Researcher: The target is a bacterial protein with a thioredoxin-like fold: MPLIMLMLLGAIAPAWGDELVMFGQQGCPYCAAWNREIGKIYDKTDEAKQVPLRRVDIHAERPADLRAVAGIHFTPTFVVMHCGREAARIVGYAGQELFWEQLDAALASIKKTTPAASPAPCSS

The starting binder is a nanobody, numbered sequentially along its chain: QVQLVESGGGLVQAEGSLRLSCLVSGDYSDDYILGWYRQAPGKQREFVARIFSSGGTNYADSVRGRFTISKDNSKKTLYLQMGSLQPEDTAVYYCRLISKKYYWGQGTQVTVSS

In silico complex, binder last:
């Protein structure tokens, strides 16, 4: 009997890693501003260690793991994904200071709902 | 190569003030983040404050309103003005640069006595 059942694609679960999803589009001036002011160095920040950046074009087919993320009406819109679910949303880009305050608040809120000290995997 | 040298630490009584300096030498890009972190004995290093190349600032909640970060581009120096110091602010304070690479200073001790 072939072991095709052991190759069930169900063993390829969606990543439970947290991420920052940037919904953007071509020709978006505020997306360009974010890319210039934040995007060049984002991957080196402590925030990016917790929520690596993922870029999604609002006009492309929505990735399967983001189907539940609805109501993206403006670009850029940033969605903090925690345990496969939207935990917070930042609509638009109004400059570095506000962006970091909003992102850090979102990450702090995740920390409060995830128990202590060790990097806890998503429960349930 | 970039180097960061902190100074200005010391012993201060509670409710007192200190100003930390971080001299930043070497070449780095125009897009950067400069910041201060601290580590108390037996604790993880934690974020204190940062200043962006645009001039905007961001503070940890525990220091907001008491500490002020600033930079002097002509002196290539980052500052942390610390006011209303409390014993829980006792730590080694580190300067950090995030640019194409990131760099840490060696730290300066701040001790706040009750």
């Amino acid at each position: 009997m072939p072991l095709i059942m052991l190759m069930l694609l169900g063993a390829i679960a969606p990543a439970w890693g947290d991420e920052l999803v940037m919904f953007g589009q071509q020709g978006c001036p505020y997306c360009a501003a974010w890319n210039r002011e934040i995007g060049k160095i984002y991957d080196k920040t402590d925030e990016a260690k917790q929520v690596p950046l993922r870029r999604v074009d609002i006009h492309a087919e929505r990735p399967a793991d983001l189907r539940a993320v609805a109501g993206i009406h403006f670009t850029p819109t940033f969605v903090v994904m925690h345990c496969g679910r939207e935990a917070a949303r930042i609509v638009g880009y109004a400059g570095q200071e506000l962006f970091w305050e909003q992102l850090d608040a979102a990450l702090a809120s995740i920390k409060k709902t995830t128990p202590a000290a060790s990097p806890a995997p998503c429960s349930s | 190569q970039v180097q960061l040298v902190e100074s200005g630490g010391g012993l201060v009584q509670a409710e007192g003030s200190l100003r930390l300096s971080c001299l930043v030498s070497g070449d780095y890009s125009d897009d950067y983040i400069l910041g201060w972190y601290r580590q108390a004995p037996g604790k993880q290093r934690e974020f204190v404050a940062r200043i962006f190349s645009s001039g905007g600032t961001n503070y940890a909640d525990s220091v907001r309103g008491r500490f002020t970060i600033s930079k002097d581009n002509s002196k290539k120096t980052l500052y942390l003005q610390m006011g209303s110091l409390q014993p829980e602010d006792t730590a080694v304070y580190y300067c950090r640069l995030i640019s194409k690479k990131y760099y840490w200073g060696q730290g300066t001790q701040v001790t706040v006595s009750s």

Where do they meet?

Modeller: On a mostly helical surface, where the target's charged K40, K44, D46, E47, E101 and D104 accompany the less polar I41, T45 and W100. All structures and outcomes here are computed predictions of the interface, not measurements.

Researcher: What about N58D in the binder's CDR2? N58 only grazes target W100, E101 and D104.

Modeller: Predicted binding is weaker, with no reliable pose. Target E101 and D104 probably repel the added negative charge.

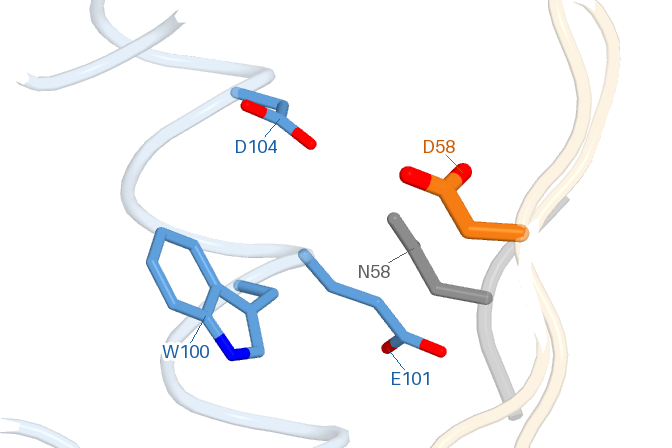
N58D near target W100, E101 and D104, with the old side chain gray, the new one orange and target residues blue. Only one of the repeated predictions is pictured each time, with dashes for its possible hydrogen bonds; only those that persist from model to model count as bonds in the text.

Researcher: And R50V? In CDR2, R50 forms salt bridges with target E47 and D104 and rests against W100.

Modeller: This is computed to be unfavorable, and the pose becomes uncertain. Valine presumably lacks the reach and charge to engage those acids.

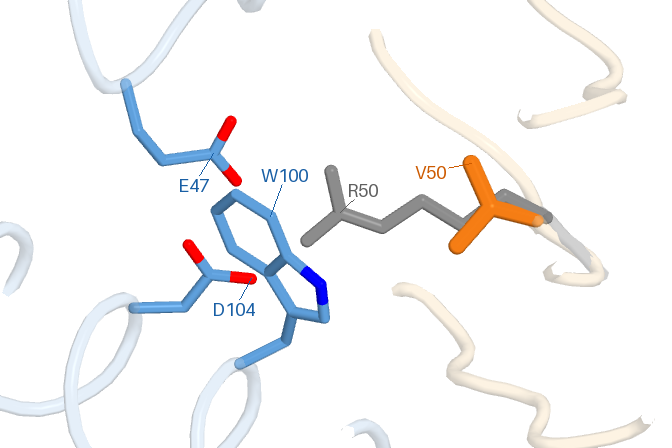
R50V overlaid on the earlier pose, with target E47, W100 and D104.

Researcher: Suppose R50I comes with F52S, whose CDR2 phenylalanine lies against target Q96 and W100.

Modeller: The variant is less likely to bind, by the model, and has no dependable pose. Isoleucine cannot form salt bridges and serine offers little packing surface, so either could be responsible.

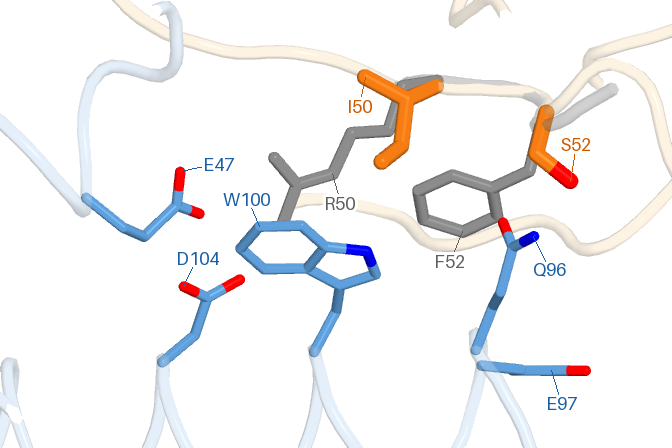
R50I and F52S overlaid on the earlier pose, with target E47, Q96, E97, W100 and D104.

Researcher: What of Y102D in CDR3, where the tyrosine has no consistent target contact?

Modeller: The modelled interface improves greatly, making this the running best. D102 only brushes target K44, while binder R96 gains a hydrogen bond to that lysine's backbone. An acid near the lysine may help settle the loop, though so light a contact hardly explains the size of the gain.

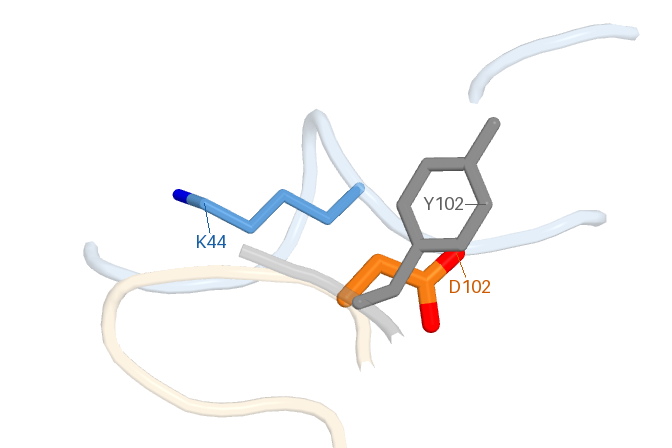
Y102D beside target K44.

Researcher: Take F52L, T57K and K100D together. F52 now contacts target Q96, E97 and W100, T57 skims E97 and E101, and CDR3's K100 skims K44.

Modeller: Predicted binding is much stronger, and all three join the running best. Each keeps similar contacts, but binder S53 gains a hydrogen bond to target Q96, S54 packs against Q96, and N58 bonds to the E97 backbone. Leucine may let CDR2 sit closer, and both charge changes complement nearby target residues, but their contributions are not separated.

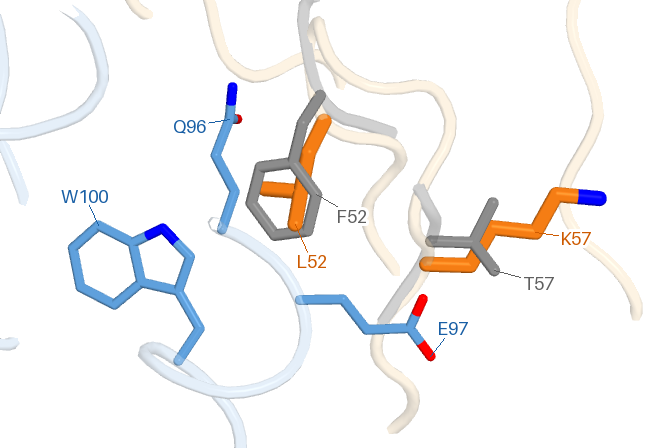
F52L and T57K, with target Q96, E97 and W100.

Researcher: How does R50K fare? The arginine still bridges target E47 and D104 and leans on W100.

Modeller: The modelled interface deteriorates sharply. Lysine keeps the salt bridges but loses W100. Binder Y37 gains contact with target D46, while D31's salt bridge to target K40 and the new S54 and N58 contacts disappear. Charge alone seems insufficient; arginine's broad, flat tip may matter too.

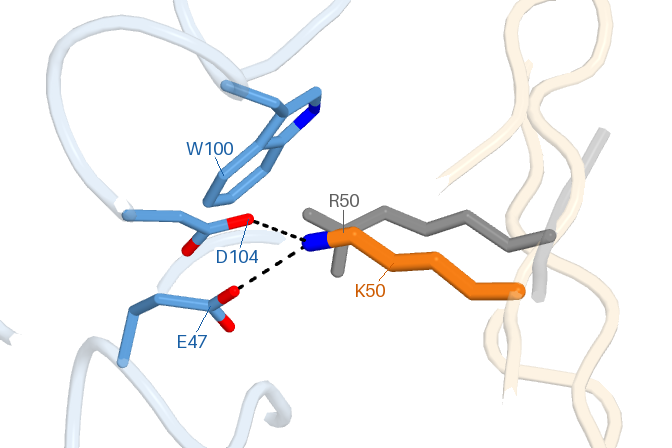
R50K with target E47, W100 and D104.

Researcher: And K101Y, at a CDR3 lysine that just reaches target K44?

Modeller: Predicted binding is about the same, so the swap is not kept. Tyrosine stays equally peripheral, although binder S53 adds a backbone hydrogen bond to target Q96.

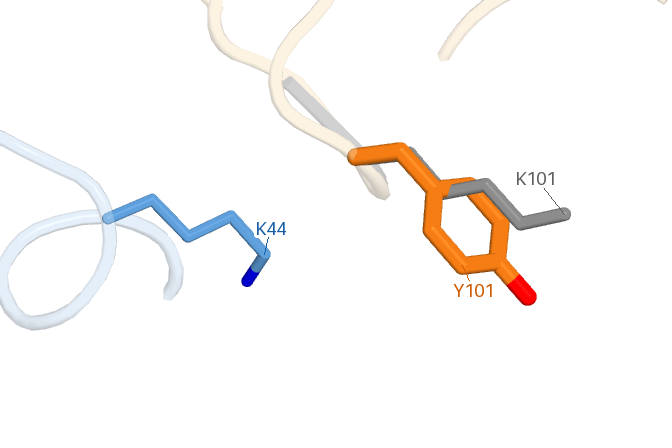
K101Y beside target K44.

Researcher: Consider Y32K, N58F and D102G. CDR1's Y32 grazes target I41, N58 hydrogen-bonds to E101 and the E97 backbone, and D102 brushes K44.

Modeller: That combination is computed to be highly unfavorable, leaving no trustworthy pose. It removes the asparagine's polar side chain and the previously helpful aspartate, but no single swap can be blamed.

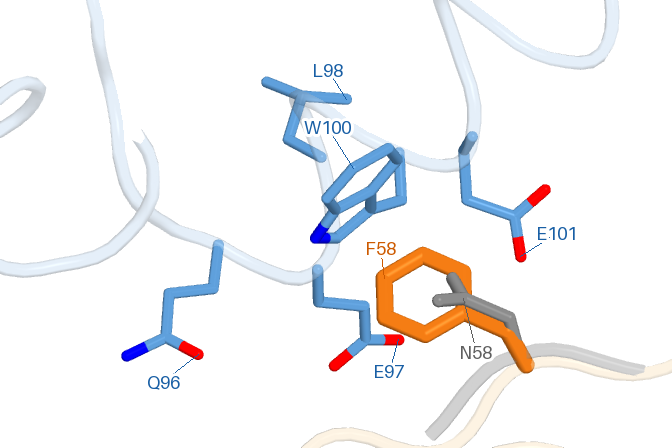
N58F overlaid on the earlier pose, with target Q96, E97, L98, W100 and E101.

Researcher: What about L52N? The leucine nestles against target Q96, E97 and W100.

Modeller: By the model, this variant is far less likely to bind. Asparagine touches and hydrogen-bonds to Q96 but gives up E97 and W100, and binder S54 loses its packing. A polar bond apparently cannot replace nonpolar contact with the tryptophan.

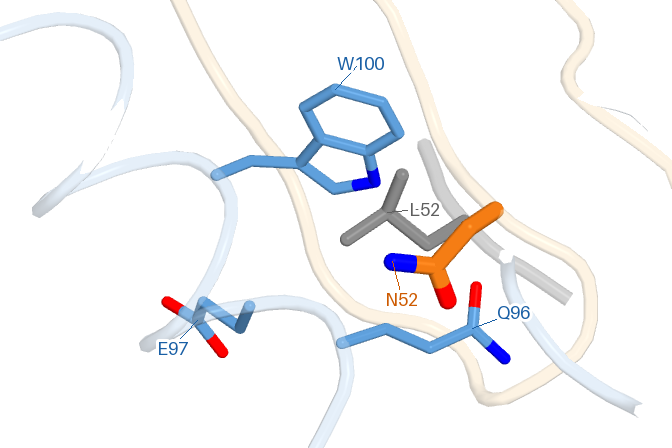
L52N with target Q96, E97 and W100.

Researcher: Now pair N58Q with K101D. N58 bonds to target E97 and E101, while K101 lightly meets K44.

Modeller: The modelled interface is essentially no better or worse, and the running best stays. Both new residues make only glancing contact. Binder R50 loses its packing on target W100 and R64 its salt bridge to E101, while Y37 gains contact with D46. Those losses appear tolerable or offset.

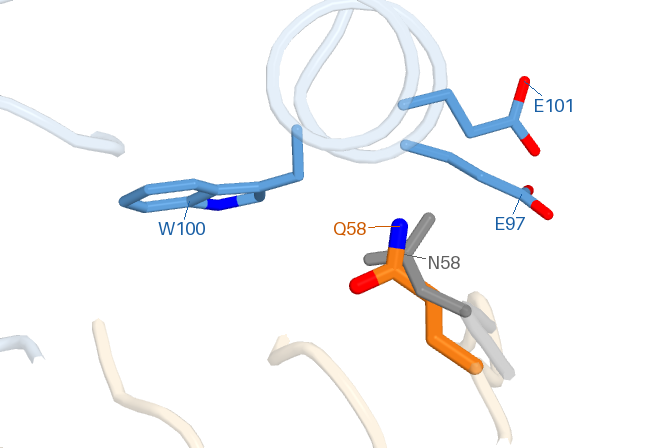
N58Q with target E97, W100 and E101.

Researcher: Would R50Q serve in place of the arginine that contacts target E47, D104 and W100?

Modeller: Predicted binding is much weaker, and no convincing pose emerges. Glutamine is polar but neutral. With the other replacements, this suggests the site needs both arginine's charge and its shape.

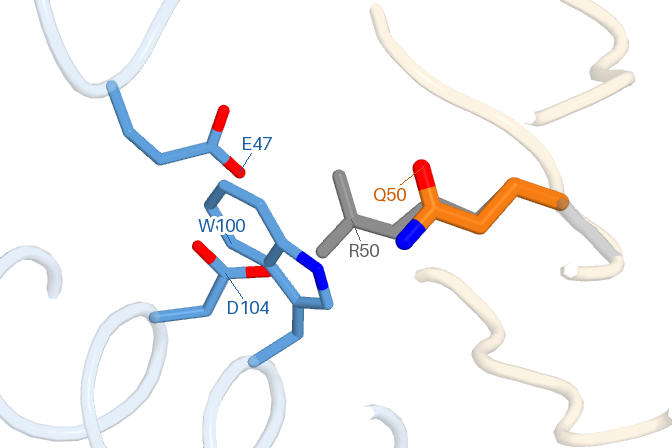
R50Q overlaid on the earlier pose, with target E47, W100 and D104.

Researcher: How about Y32F with R96F? Y32 skims target I41. CDR3's R96 forms a salt bridge with D46 and bonds to the K44 backbone, though it lies near the like-charged K49.

Modeller: The modelled interface deteriorates badly. F32 still skims I41, but F96 finds no stable partner. Losing the arginine's polar contacts is the likelier cause, although the swaps come together.

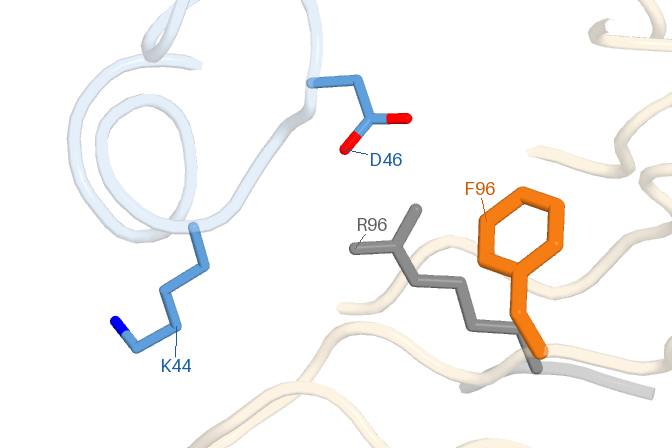
R96F with target K44 and D46.

Researcher: Take L52I, S54D and I98L. L52 contacts target Q96, E97 and W100, S54 rests on Q96, and CDR3's I98 lies against K44 and T45.

Modeller: Together they are computed to be strongly unfavorable. I52 loses E97, and D54 gains a hydrogen bond to Q96 while binder S53 loses its own. L98 keeps the same partners. Altered branching at 52 or an acid near target E97 could be disturbing CDR2.

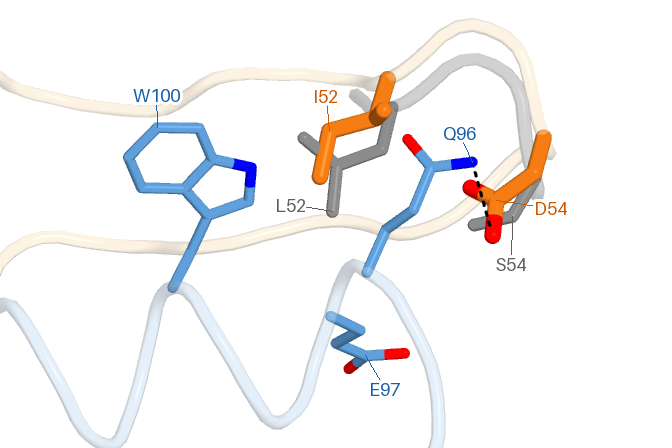
L52I and S54D with target Q96, E97 and W100.

Researcher: And G56L, where the CDR2 glycine hardly meets target E97?

Modeller: Binding becomes much less likely, by the model. Leucine does pack against E97, but binder I33 and R50 lose contact with target W100, and D31 loses its salt bridge to K40. The added bulk may shift the binder, or the loop may need glycine's flexibility.

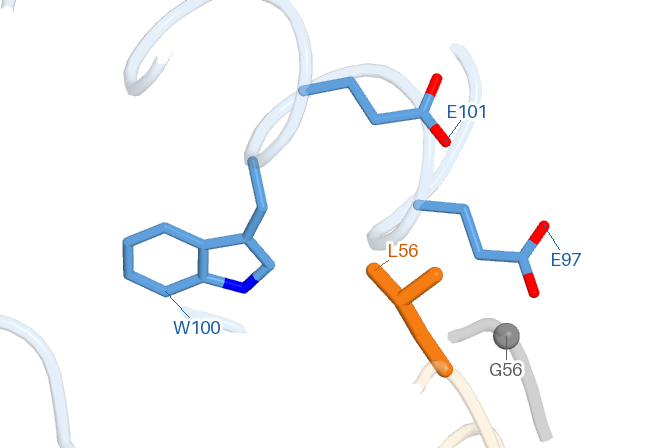
G56L with target E97, W100 and E101.

Researcher: What if L52F and K57T restore the original residues? L52 sits against target Q96, E97 and W100, and K57 grazes E97 and E101.

Modeller: Predicted binding is weaker. The restored residues touch the same partners, but binder S54 loses Q96 and N58 loses its bond to E101. This supports L52 and K57 as a pair, without showing which matters more.

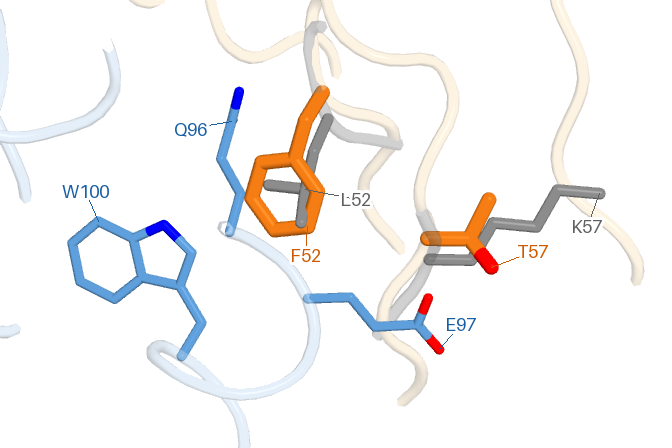
L52F and K57T with target Q96, E97 and W100.

Researcher: What does K101D do alone, given the lysine's faint contact with target K44?

Modeller: It is computed to be roughly neutral and is not carried forward. Aspartate also just brushes K44. Binder position 101 seems indifferent to charge, which suggests that N58Q earlier had little effect either.

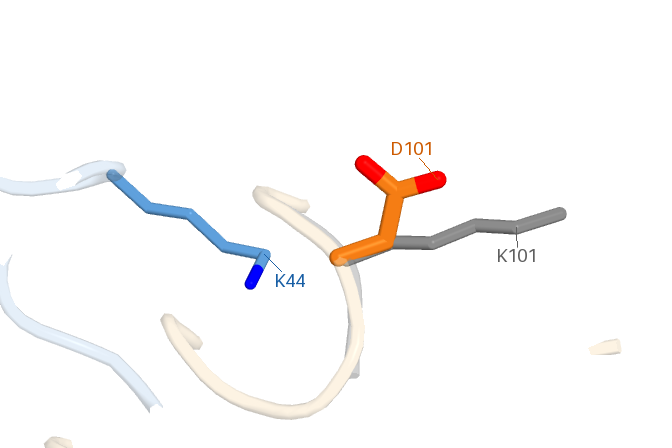
K101D beside target K44.

Researcher: Consider D31T with N58L. CDR1's D31 forms a salt bridge with target K40, and N58 hydrogen-bonds to E97 and E101.

Modeller: The modelled interface improves, and both enter the running best. T31 bonds to the target's R36 backbone and packs against E37, K40 and I41, while L58 lies against W100 and E101. Binder Y37 engages target D46 and I98 reaches I41, though R64 loses E101. Broader packing plausibly outweighs the lost polar contacts, but neither swap can claim the gain alone.

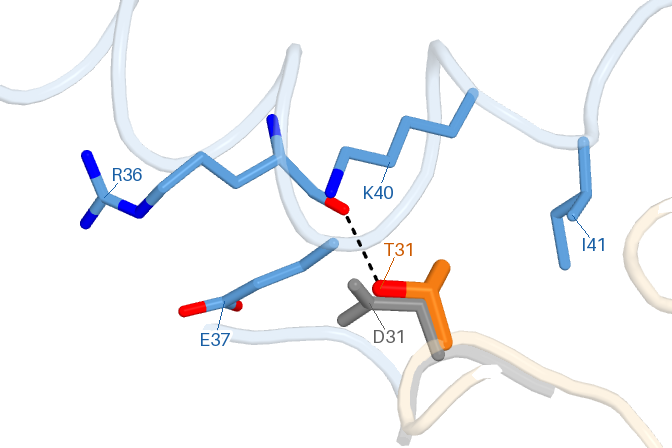
D31T with target R36, E37, K40 and I41.

Researcher: And L52F with R96D? L52 contacts target Q96, E97 and W100, while R96 holds D46 and the K44 backbone.

Modeller: Predicted binding is far weaker. F52 keeps those partners, but D96 makes no lasting contact. Binder Y37 loses target D46, and T31 loses K40. An acid facing D46 probably hurts, although the phenylalanine may contribute.

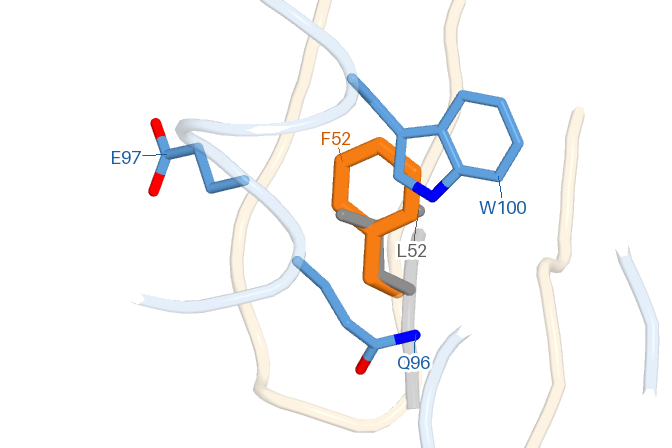
L52F with target Q96, E97 and W100.

Researcher: Which design comes out best overall?

Modeller: The one carrying D31T, F52L, T57K, N58L, K100D and Y102D. Its modelled interface is confident, and its predicted binding is much stronger than at the start: QVQLVESGGGLVQAEGSLRLSCLVSGDYSDTYILGWYRQAPGKQREFVARILSSGGKLYADSVRGRFTISKDNSKKTLYLQMGSLQPEDTAVYYCRLISDKDYWGQGTQVTVSS

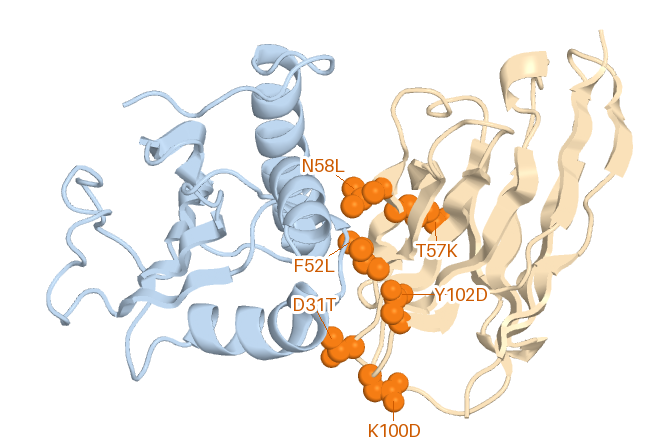
The final complex, with the target pale blue, the binder pale orange and side chains changed from the start as orange spheres.

Researcher: So what does this target want from a binder?

Modeller: The predictions favor arginine at binder position 50, bridging target E47 and D104, and at 96, engaging D46 and the K44 backbone. Around target W100 they favor nonpolar packing from I33, L52 and L58, with the small S53 and S54 against target Q96 and glycine kept at 56. Binder T31 and I98 cover the region around target I41.

At the edges, they favor aspartate at 102 near target K44, while 101 is tolerant. T31, L52, K57, L58 and D100 are supported only as parts of combinations. They disfavor replacing either arginine, even with lysine at 50, as well as a small polar residue at 52, bulk at 56, and an acid at 58 facing the target's own acids.